# Mutating a minibinder against Reyranella cytochrome c

The target is cytochrome c from Reyranella.

Target sequence: MSAAGAAYYFSAKSPPLIDPTDRRQVVLGERLYASTCASCHGASLEGQPDWRRRLPNGRLPAPPHDASGHTWHHSDADLIRVTKLGPAAYPAGHQTDMPAFEGALSDSEIAAVLAFIMSKWPEEIRARQARSNFATPR

Starting binder sequence: MDEKLLEELYRRAKKGSKQGKPATIDKKKDPELYEFAKKILEADALEDLFILYETDNSVDVYLTKNFIQ

Structure prediction before any mutation:
């Protein structure tokens, strides 16, 4: 087995990877984003109007998923965890209108949505977010 | 940037984060800290450290590492 073949096999056993350059993952993600995310986060990833202003009911509007929002500040693992678990991903007392998608989307479908979102970011922003996957607390 | 105001803002945001809550910086109660937080929000500054939201009379401040929406 060649060195290239061995790397391929080990990669296949890892958790689902988010790869914004994988056209098939991105195309799947675009469809899933349109049907499950866009109503709140915007068809163009623009978020809700005036998203930096807290709503009268105390909740927050859905933020943009483009570079103007805060999505790219978080690691792949954190983004998957929050998407999957929603409110349960946070300490008790945290309030969010974003639902848990566990059971509605598979792990691979969540990764596809995130790959689509990331594919829309400028390369510099993608690179900064990718570095957060290697960061450990200092 | 005023290091003392930055340290106080961080201290309050860290305290709130333990309960999944922001630090709420009231304009009347803490006018100097409020203006500092508003400057950060309006300049879109320090995004690696803080995520900020405004209300009519306050700014809510979250630690970025502890807040995903």
């Amino acid at each position: 087995m060649s060195a290239a073949g061995a790397a391929y096999y080990f990669s296949a056993k890892s958790p689902p990877l988010i790869d914004p350059t994988d056209r098939r993952q991105v195309v799947l993600g675009e469809r899933l984003y349109a049907s499950t995310c866009a109503s709140c986060h915007g068809a163009s990833l623009e978020g809700q109007p005036d998203w930096r202003r807290r709503l009268p009911n105390g909740r927050l509007p859905a933020p943009p998923h483009d570079a103007s929002g805060h999505t790219w500040h978080h690691s792949d693992a954190d983004l998957i965890r929050v998407t999957k678990l929603g409110p349960a991903a946070y300490p008790a007392g945290h309030q969010t209108d974003m639902p848990a998608f566990e059971g509605a989307l598979s792990d691979s479908e969540i990764a596809a949505v995130l790959a689509f979102i990331m594919s829309k970011w400028p390369e510099e922003i993608r690179a900064r977010q990718a570095r957060s996957n290697f960061a450990t607390p200092r | 940037m005023d290091e003392k105001l930055l340290e106080e803002l961080y201290r309050r945001a860290k305290k709130g984060s333990k309960q999944g809550k922001p630090a709420t910086i009231d304009k009347k109660k803490d006018p100097e800290l409020y203006e500092f937080a508003k400057k950060i929000l309006e300049a879109d500054a320090l995004e690696d450290l803080f995520i900020l939201y405004e209300t009519d009379n306050s700014v809510d401040v979250y630690l970025t590492k502890n807040f995903i929406q």

All structures and effects on binding described here are computed predictions, not measurements.

## 1. E47K

Binder E47 sits in a loop and hydrogen-bonds to target H73. The E47K variant is predicted to bind about as well as the starting design, which remains the reference. The lysine finds the backbone of target S68 but brings its positive charge near target R52, so gains and losses may cancel.

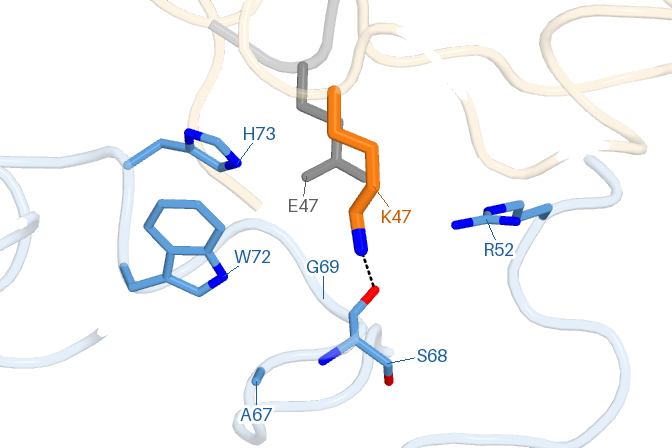
E47K near target R52, S68 and H73, with the old side chain gray, the new one orange and target residues blue. Throughout, dashed lines are the polar contacts of just the one model drawn; the text follows the consensus of the predictions, so the two can differ.

## 2. L52F

Binder L52, in strand 2, only grazes target R52. The L52F variant shows unchanged predicted binding and is not kept. The ring makes no more contact than the leucine, suggesting that extra bulk has little to reach here. Binder E47 also loses its hydrogen bond to target H73, at no evident cost.

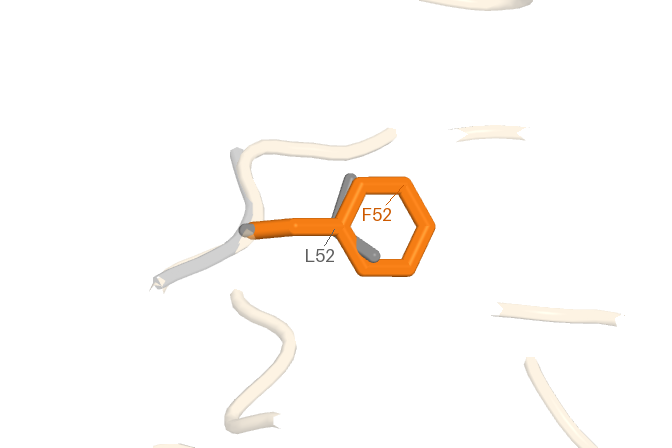
The L52F site, with no target residue close enough to be drawn.

## 3. Q69L

Q69, the binder's C-terminal residue, rests against target P63. Q69L has a neutral influence on modelled binding, and the reference stands. The leucine lies against target V82 instead, and the backbone hydrogen bond to target Y90 passes from binder I68 to L69. This looks like an even trade.

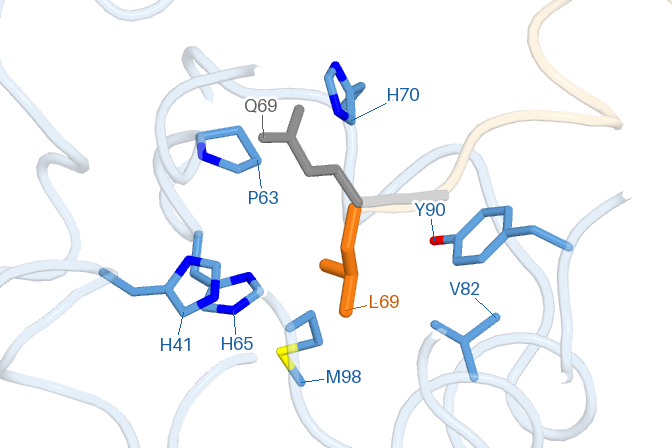
Q69L among target P63, H65, V82, Y90 and M98.

## 4. F67M

In the binder's C-terminal loop, F67 lies against target L60 and H94, and its backbone hydrogen-bonds to target H74. The F67M variant and the reference are predicted to bind about equally, so phenylalanine stays. Methionine keeps the backbone bond but loses the packing, and the contacts do not explain why that costs so little.

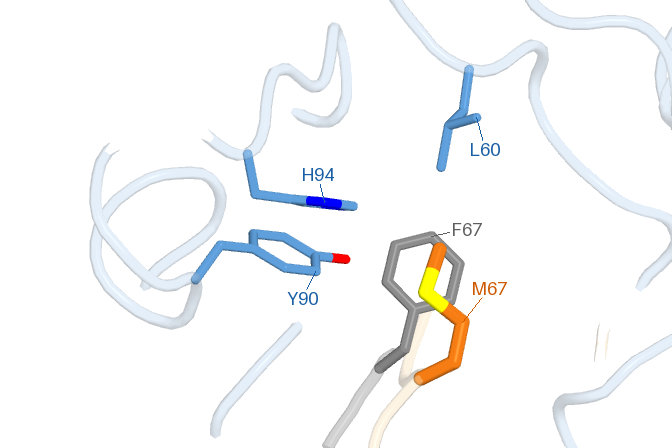
F67M beside target L60, Y90 and H94.

## 5. Y53W

Binder Y53, in strand 2, nestles against target W51, R52 and L60. With Y53W in place, the binder is predicted to underperform the reference, and the mutation is dropped. The complex is too uncertain for new contacts to be read. The larger indole may simply not fit a site that accommodates a single ring.

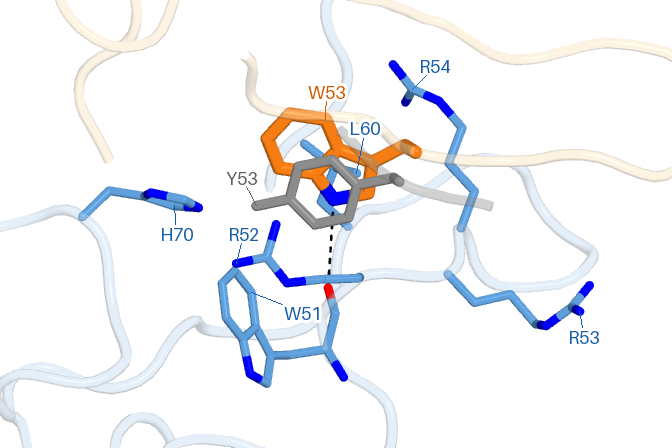
Y53W with target W51, R52, L60 and H70.

## 6. Q69W

Here the binder's terminal glutamine, which touches target P63, becomes tryptophan. With Q69W, the binder is expected to bind more strongly, and this design becomes the reference.

The indole settles among target H65, T71, L79, V82, T83 and M98 and hydrogen-bonds to T71, while backbone hydrogen bonds reach target Y90 and T96. Binder I68 gains a backbone bond to target H70, although binder E47 lets go of target H73. Tryptophan probably suits this partly hydrophobic pocket because it offers both a broad nonpolar face and a hydrogen-bond donor, which leucine could not.

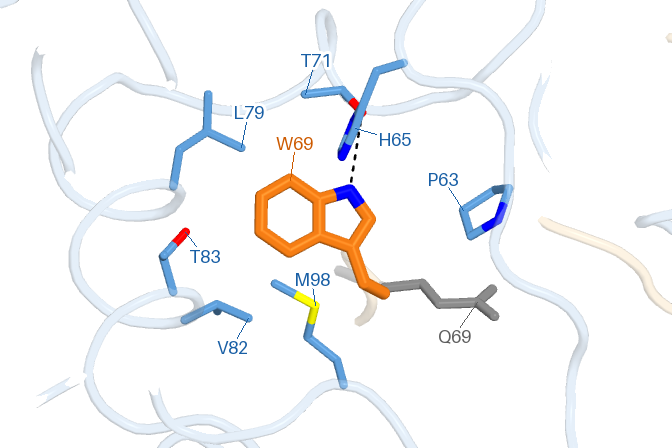
Q69W among target P63, H65, T71, L79, V82, T83 and M98.

## 7. Q19D and I68L

Binder Q19, in helix 1, brushes target P91 and A92. Binder I68 sits against target H74, D78 and V82, with backbone hydrogen bonds to target H70 and Y90. The double variant is predicted to bind worse, and neither mutation is kept.

D19 only skims target P91. L68 retains the packing and now leans on target Y90, but loses the backbone bond to it. That loss could matter, though the two mutations cannot be separated.

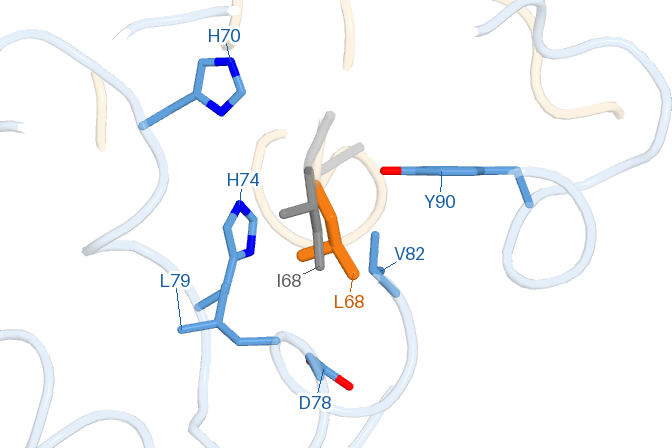
I68L beside target H70, H74, D78, V82 and Y90.

## 8. L41F

Binder L41, in helix 2, has no consistent contact with the target. The L41F variant shows improved predicted binding and becomes the reference, carrying W69 with it.

F41 lies against target R52 and makes a backbone hydrogen bond to it. Aromatic rings pair well with arginine's flat, charged guanidinium group, which may be the attraction. Elsewhere, binder Q19 and K21 both engage target G93, hinting at a small adjustment in how the binder sits.

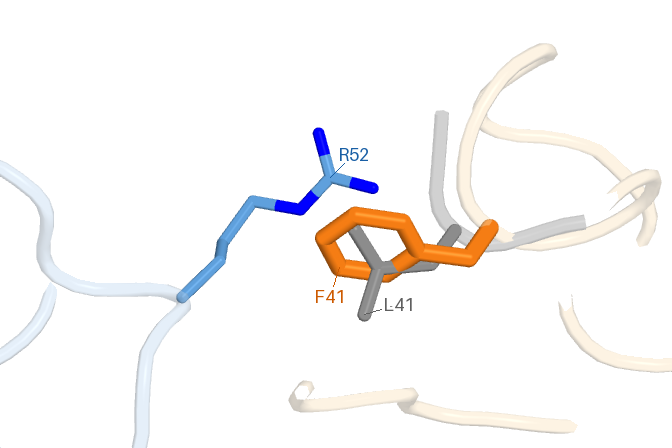
L41F next to target R52.

## 9. Y53F and I68V

In the reference, binder Y53 contacts target W51, R52 and L60 and hydrogen-bonds to target H70. Binder I68 contacts target H74, D78 and V82, with backbone bonds to H70 and Y90. Together, Y53F and I68V favor binding in the prediction, and both enter the reference.

F53 keeps the packing without the hydrogen bond. V68 keeps its backbone bonds and gives up only target D78. Both side chains are smaller and may seat more comfortably, but the contacts show no obvious gain, and neither mutation can be credited alone.

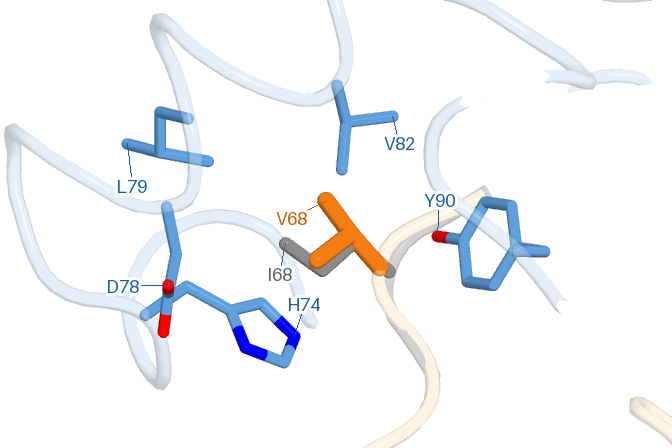
I68V near target H74, D78, V82 and Y90.

## 10. Q19K, D44E, E47G and I51Q

Binder Q19 shares a backbone hydrogen bond with target G93, and binder D44 forms a salt bridge with target R52. Binder E47 again contacts and hydrogen-bonds to target H73, while binder I51 lies against target H70. With all four mutated, the variant is predicted to bind tighter than the reference and replaces it.

K19 merely brushes target P91, G93 and H94. The longer E44 keeps the salt bridge and adds packing against target R52. G47 bonds to target H73 through its backbone, Q51 still touches target H70, and binder T64 leaves target H73. A closer fit around the arginine is one possible explanation, but the gain belongs to the set.

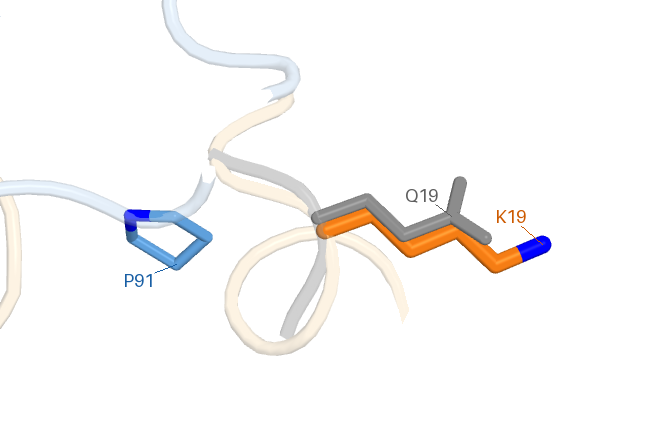
Q19K near target P91.

## 11. E54G

Binder E54, in strand 2, pairs its backbone with those of target R52 and R54, while its side chain lies along target R53 and forms a salt bridge with it. With E54G in place, the binder is predicted to fall far short of the reference, which is retained. No reliable binding mode emerges. Glycine removes the charged side chain and probably also loosens the strand.

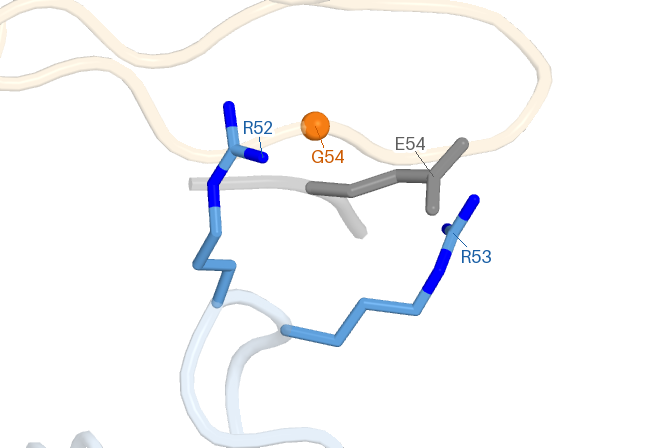
E54G beside target R52 and R53.

## 12. F67A

Binder F67 now contacts target L60, H70 and H94, with its backbone bonded to target H74. With F67A, the binder is expected to bind much less strongly, and the mutation is discarded. Its placement on the target becomes uncertain. Since methionine was tolerated, albeit in an earlier background, the position may need nonpolar bulk more than a ring as such.

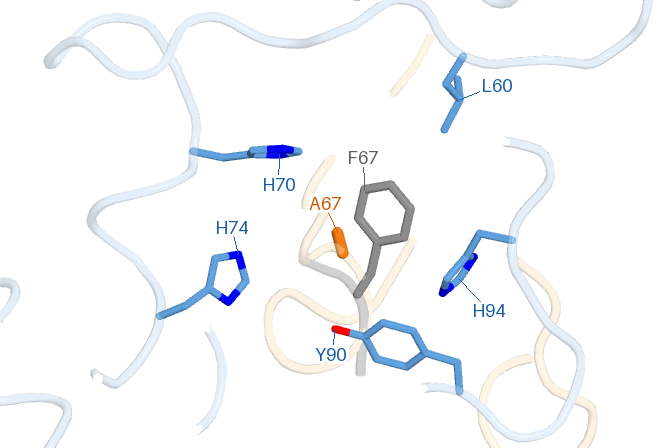
F67A with target L60, H70, H74 and H94.

## 13. W69Q

Binder W69 fills the pocket lined by target P63, H65, T71, L79, V82, T83 and M98. The W69Q variant, which restores the starting residue, is predicted to bind far worse, so tryptophan stays.

The glutamine lies against target L60 and P63 and hydrogen-bonds to the backbone of target P61. Binder Q51 gains a bond to target H70, but binder V68 loses its own, and binder K21 leaves target G93. Vacating the pocket is the likely cost, in agreement with design 6.

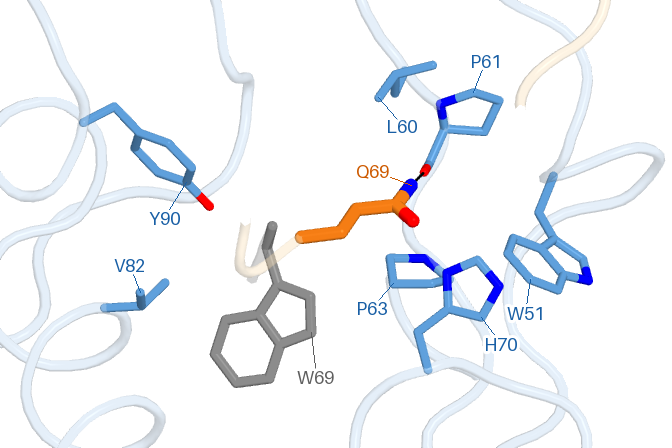
W69Q near target L60, P61, P63 and V82.

## 14. F53L, E54M, F67Y and V68L

Binder F53 and E54 hold the target's W51 to R54 stretch and L60, while binder F67 and V68 contact target L60, H70, H74, V82, Y90 and H94. The combined variant shows greatly reduced predicted binding, and none of it is kept. The pose is too uncertain to interpret. Disturbing the strand and the C-terminal loop together may be too much, but no single mutation can be blamed.

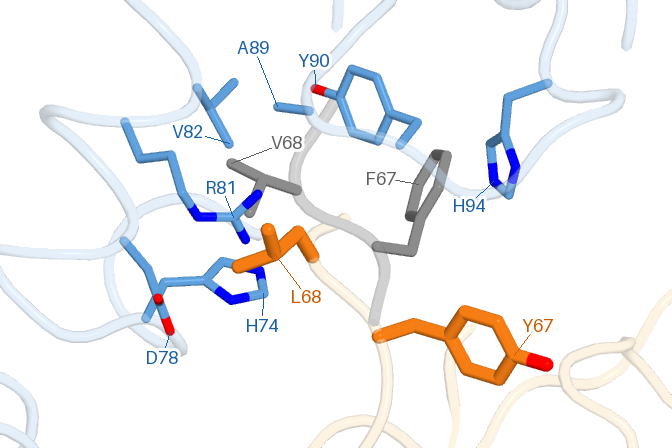
V68L and F67Y near target H74, D78, V82, Y90 and H94.

## 15. F41L

Binder F41 rests on target R52 and makes a backbone hydrogen bond to it. Reverting it with F41L strongly disfavors modelled binding, and the reference is unchanged.

Leucine still touches target R52, but the hydrogen bond is gone. So are the contacts of binder K21 with target G93 and of binder W69 with target T71. As in design 8, the ring seems to help seat the binder well beyond its own site.

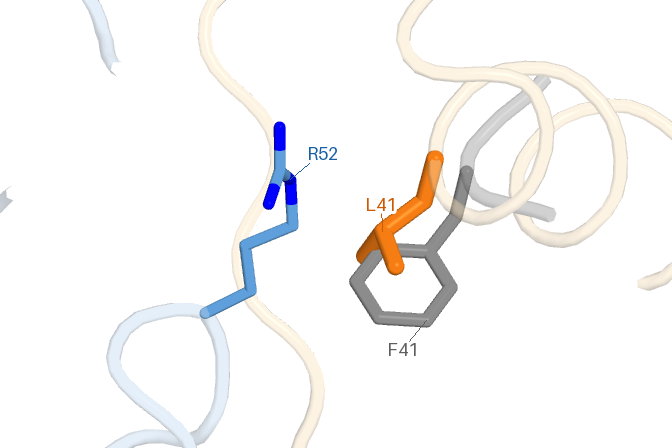
F41L next to target R52.

## 16. E54A

Binder E54 provides both backbone pairing with target R52 and R54 and a salt bridge to target R53. The E54A variant is predicted to bind much more weakly than the reference and is set aside.

Alanine preserves the backbone pairing but loses the packing and salt bridge with target R53, and binder K21 slips off target G93. This suggests that the glutamate side chain itself matters, and that flexibility was not glycine's only problem.

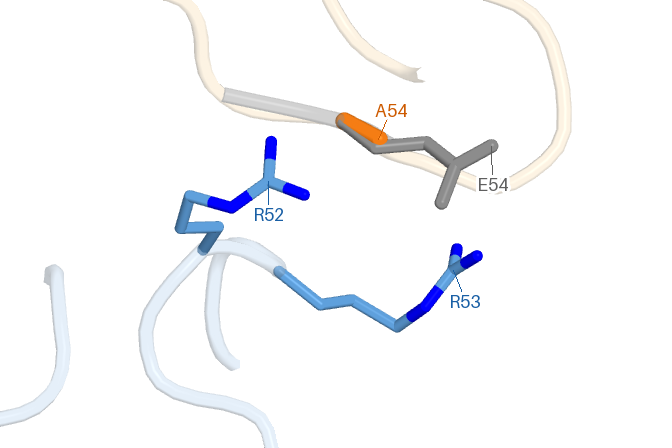
E54A beside target R52 and R53.

## 17. W69Y

Binder W69 occupies its pocket and hydrogen-bonds to target T71. With W69Y in place, the binder is predicted to underperform the reference by a wide margin, so the mutation is not adopted.

Like glutamine, tyrosine lies against target L60 and P63, here hydrogen-bonding to the backbones of target L60 and P61. Nearby contacts shuffle, with binder F67 trading target H70 for Y90. Aromatic character is evidently not enough, and the pocket probably needs the indole's shape and donor position.

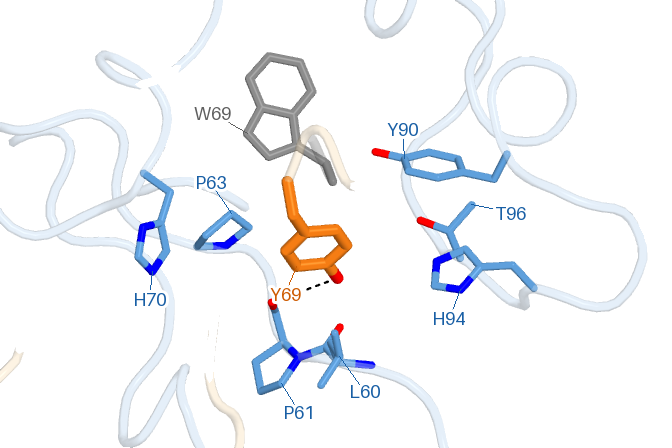
W69Y near target L60, P61, P63 and T96.

## 18. F41L, E54K, S58A and W69Q

Binder F41 contacts target R52, binder E54 pairs with target R53, and binder W69 fills its pocket. Binder S58, in strand 3, makes no lasting target contact. With all four mutated, the binder is expected to bind far less strongly, and the reference holds.

L41 hardly reaches target R52, and binder E44 loses its salt bridge there. K54 keeps the backbone pairing and finds target D50, but sets a positive charge beside target R53. A58 makes no steady contact, and Q69 again lies outside the pocket. F41L and W69Q were each costly alone, so this says little about the other two mutations.

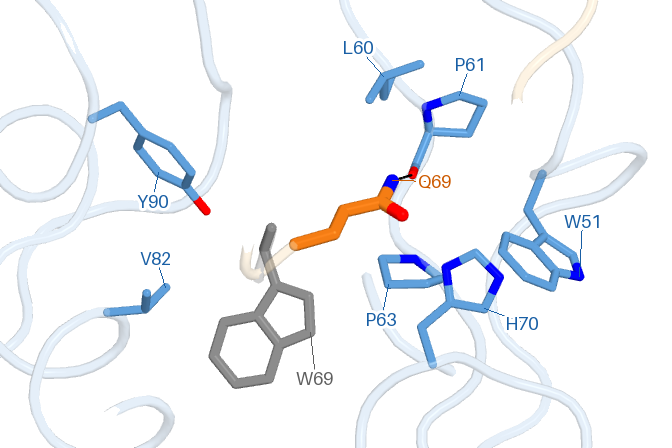
W69Q, within the combined variant, near target L60, P61 and P63.

## 19. G20P

Binder G20, in a loop, lightly touches target P91, G93 and H94. The G20P variant is predicted to bind far worse and is not kept.

Proline presses on target G93, while binder K21 loses that contact. Binder W69 loses its packing with target T83 and its backbone bond to target T96, although binder Q51 gains a bond to target H70. Proline's restricted backbone may reshape the loop and shift the binder's seating.

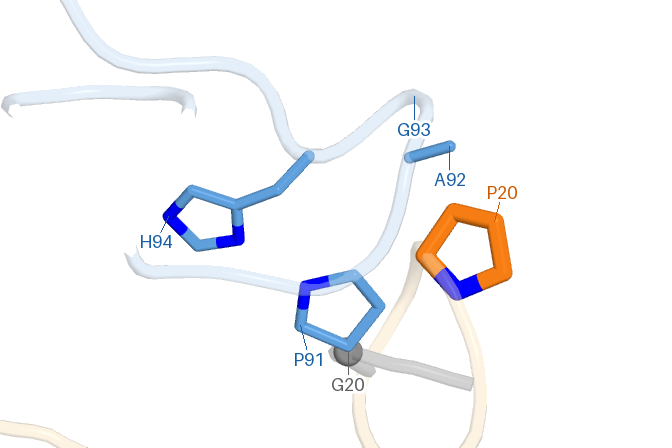
G20P near target P91, A92, G93 and H94, with the old binder laid onto the new pose.

## What this target wants from a binder

The best is design 10, which carries Q19K, L41F, D44E, E47G, I51Q, Y53F, I68V and Q69W. It has a confidently modelled interface and is predicted to bind far better than the starting design.

Final binder sequence: MDEKLLEELYRRAKKGSKKGKPATIDKKKDPELYEFAKKIFEAEALGDLFQLFETDNSVDVYLTKNFVW

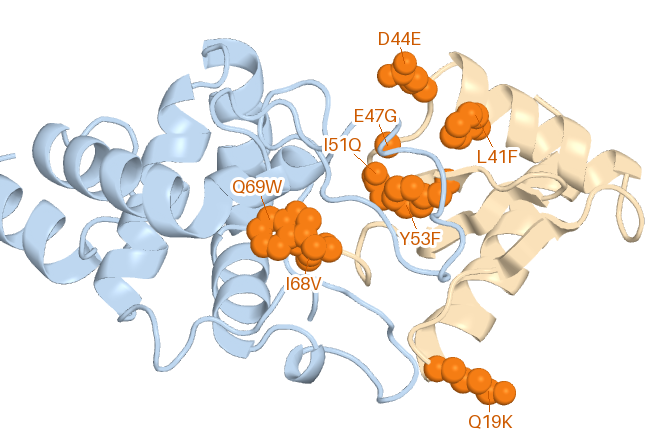
The final complex, with the target pale blue, the binder pale orange and side chains that differ from the start as orange spheres.

The predictions favor a binder that holds two regions. At the target's arginine-rich loop, they favor phenylalanine at binder position 41 against target R52, and glutamate at binder position 54, pairing backbones while bridging to target R53. A single aromatic ring at binder position 53 suits target W51 and L60. Binder E44, D56 and D60 add salt bridges to target R52, R53 and R54, as binder D48 does to target R128, although none was tested alone.

At the binder's C-terminus, the predictions favor tryptophan at position 69, in the pocket around target T71, L79, V82 and M98. Position 67 appears to need a large nonpolar side chain, and valine at 68 is compatible with backbone bonds to target H70 and Y90.

Single mutations at binder positions 47 and 52 made little predicted difference. The changes to avoid, on these predictions, are shrinking binder F41, F67 or W69 (even to tyrosine for W69), stripping the side chain from E54, enlarging position 53 to tryptophan, and replacing G20 with proline.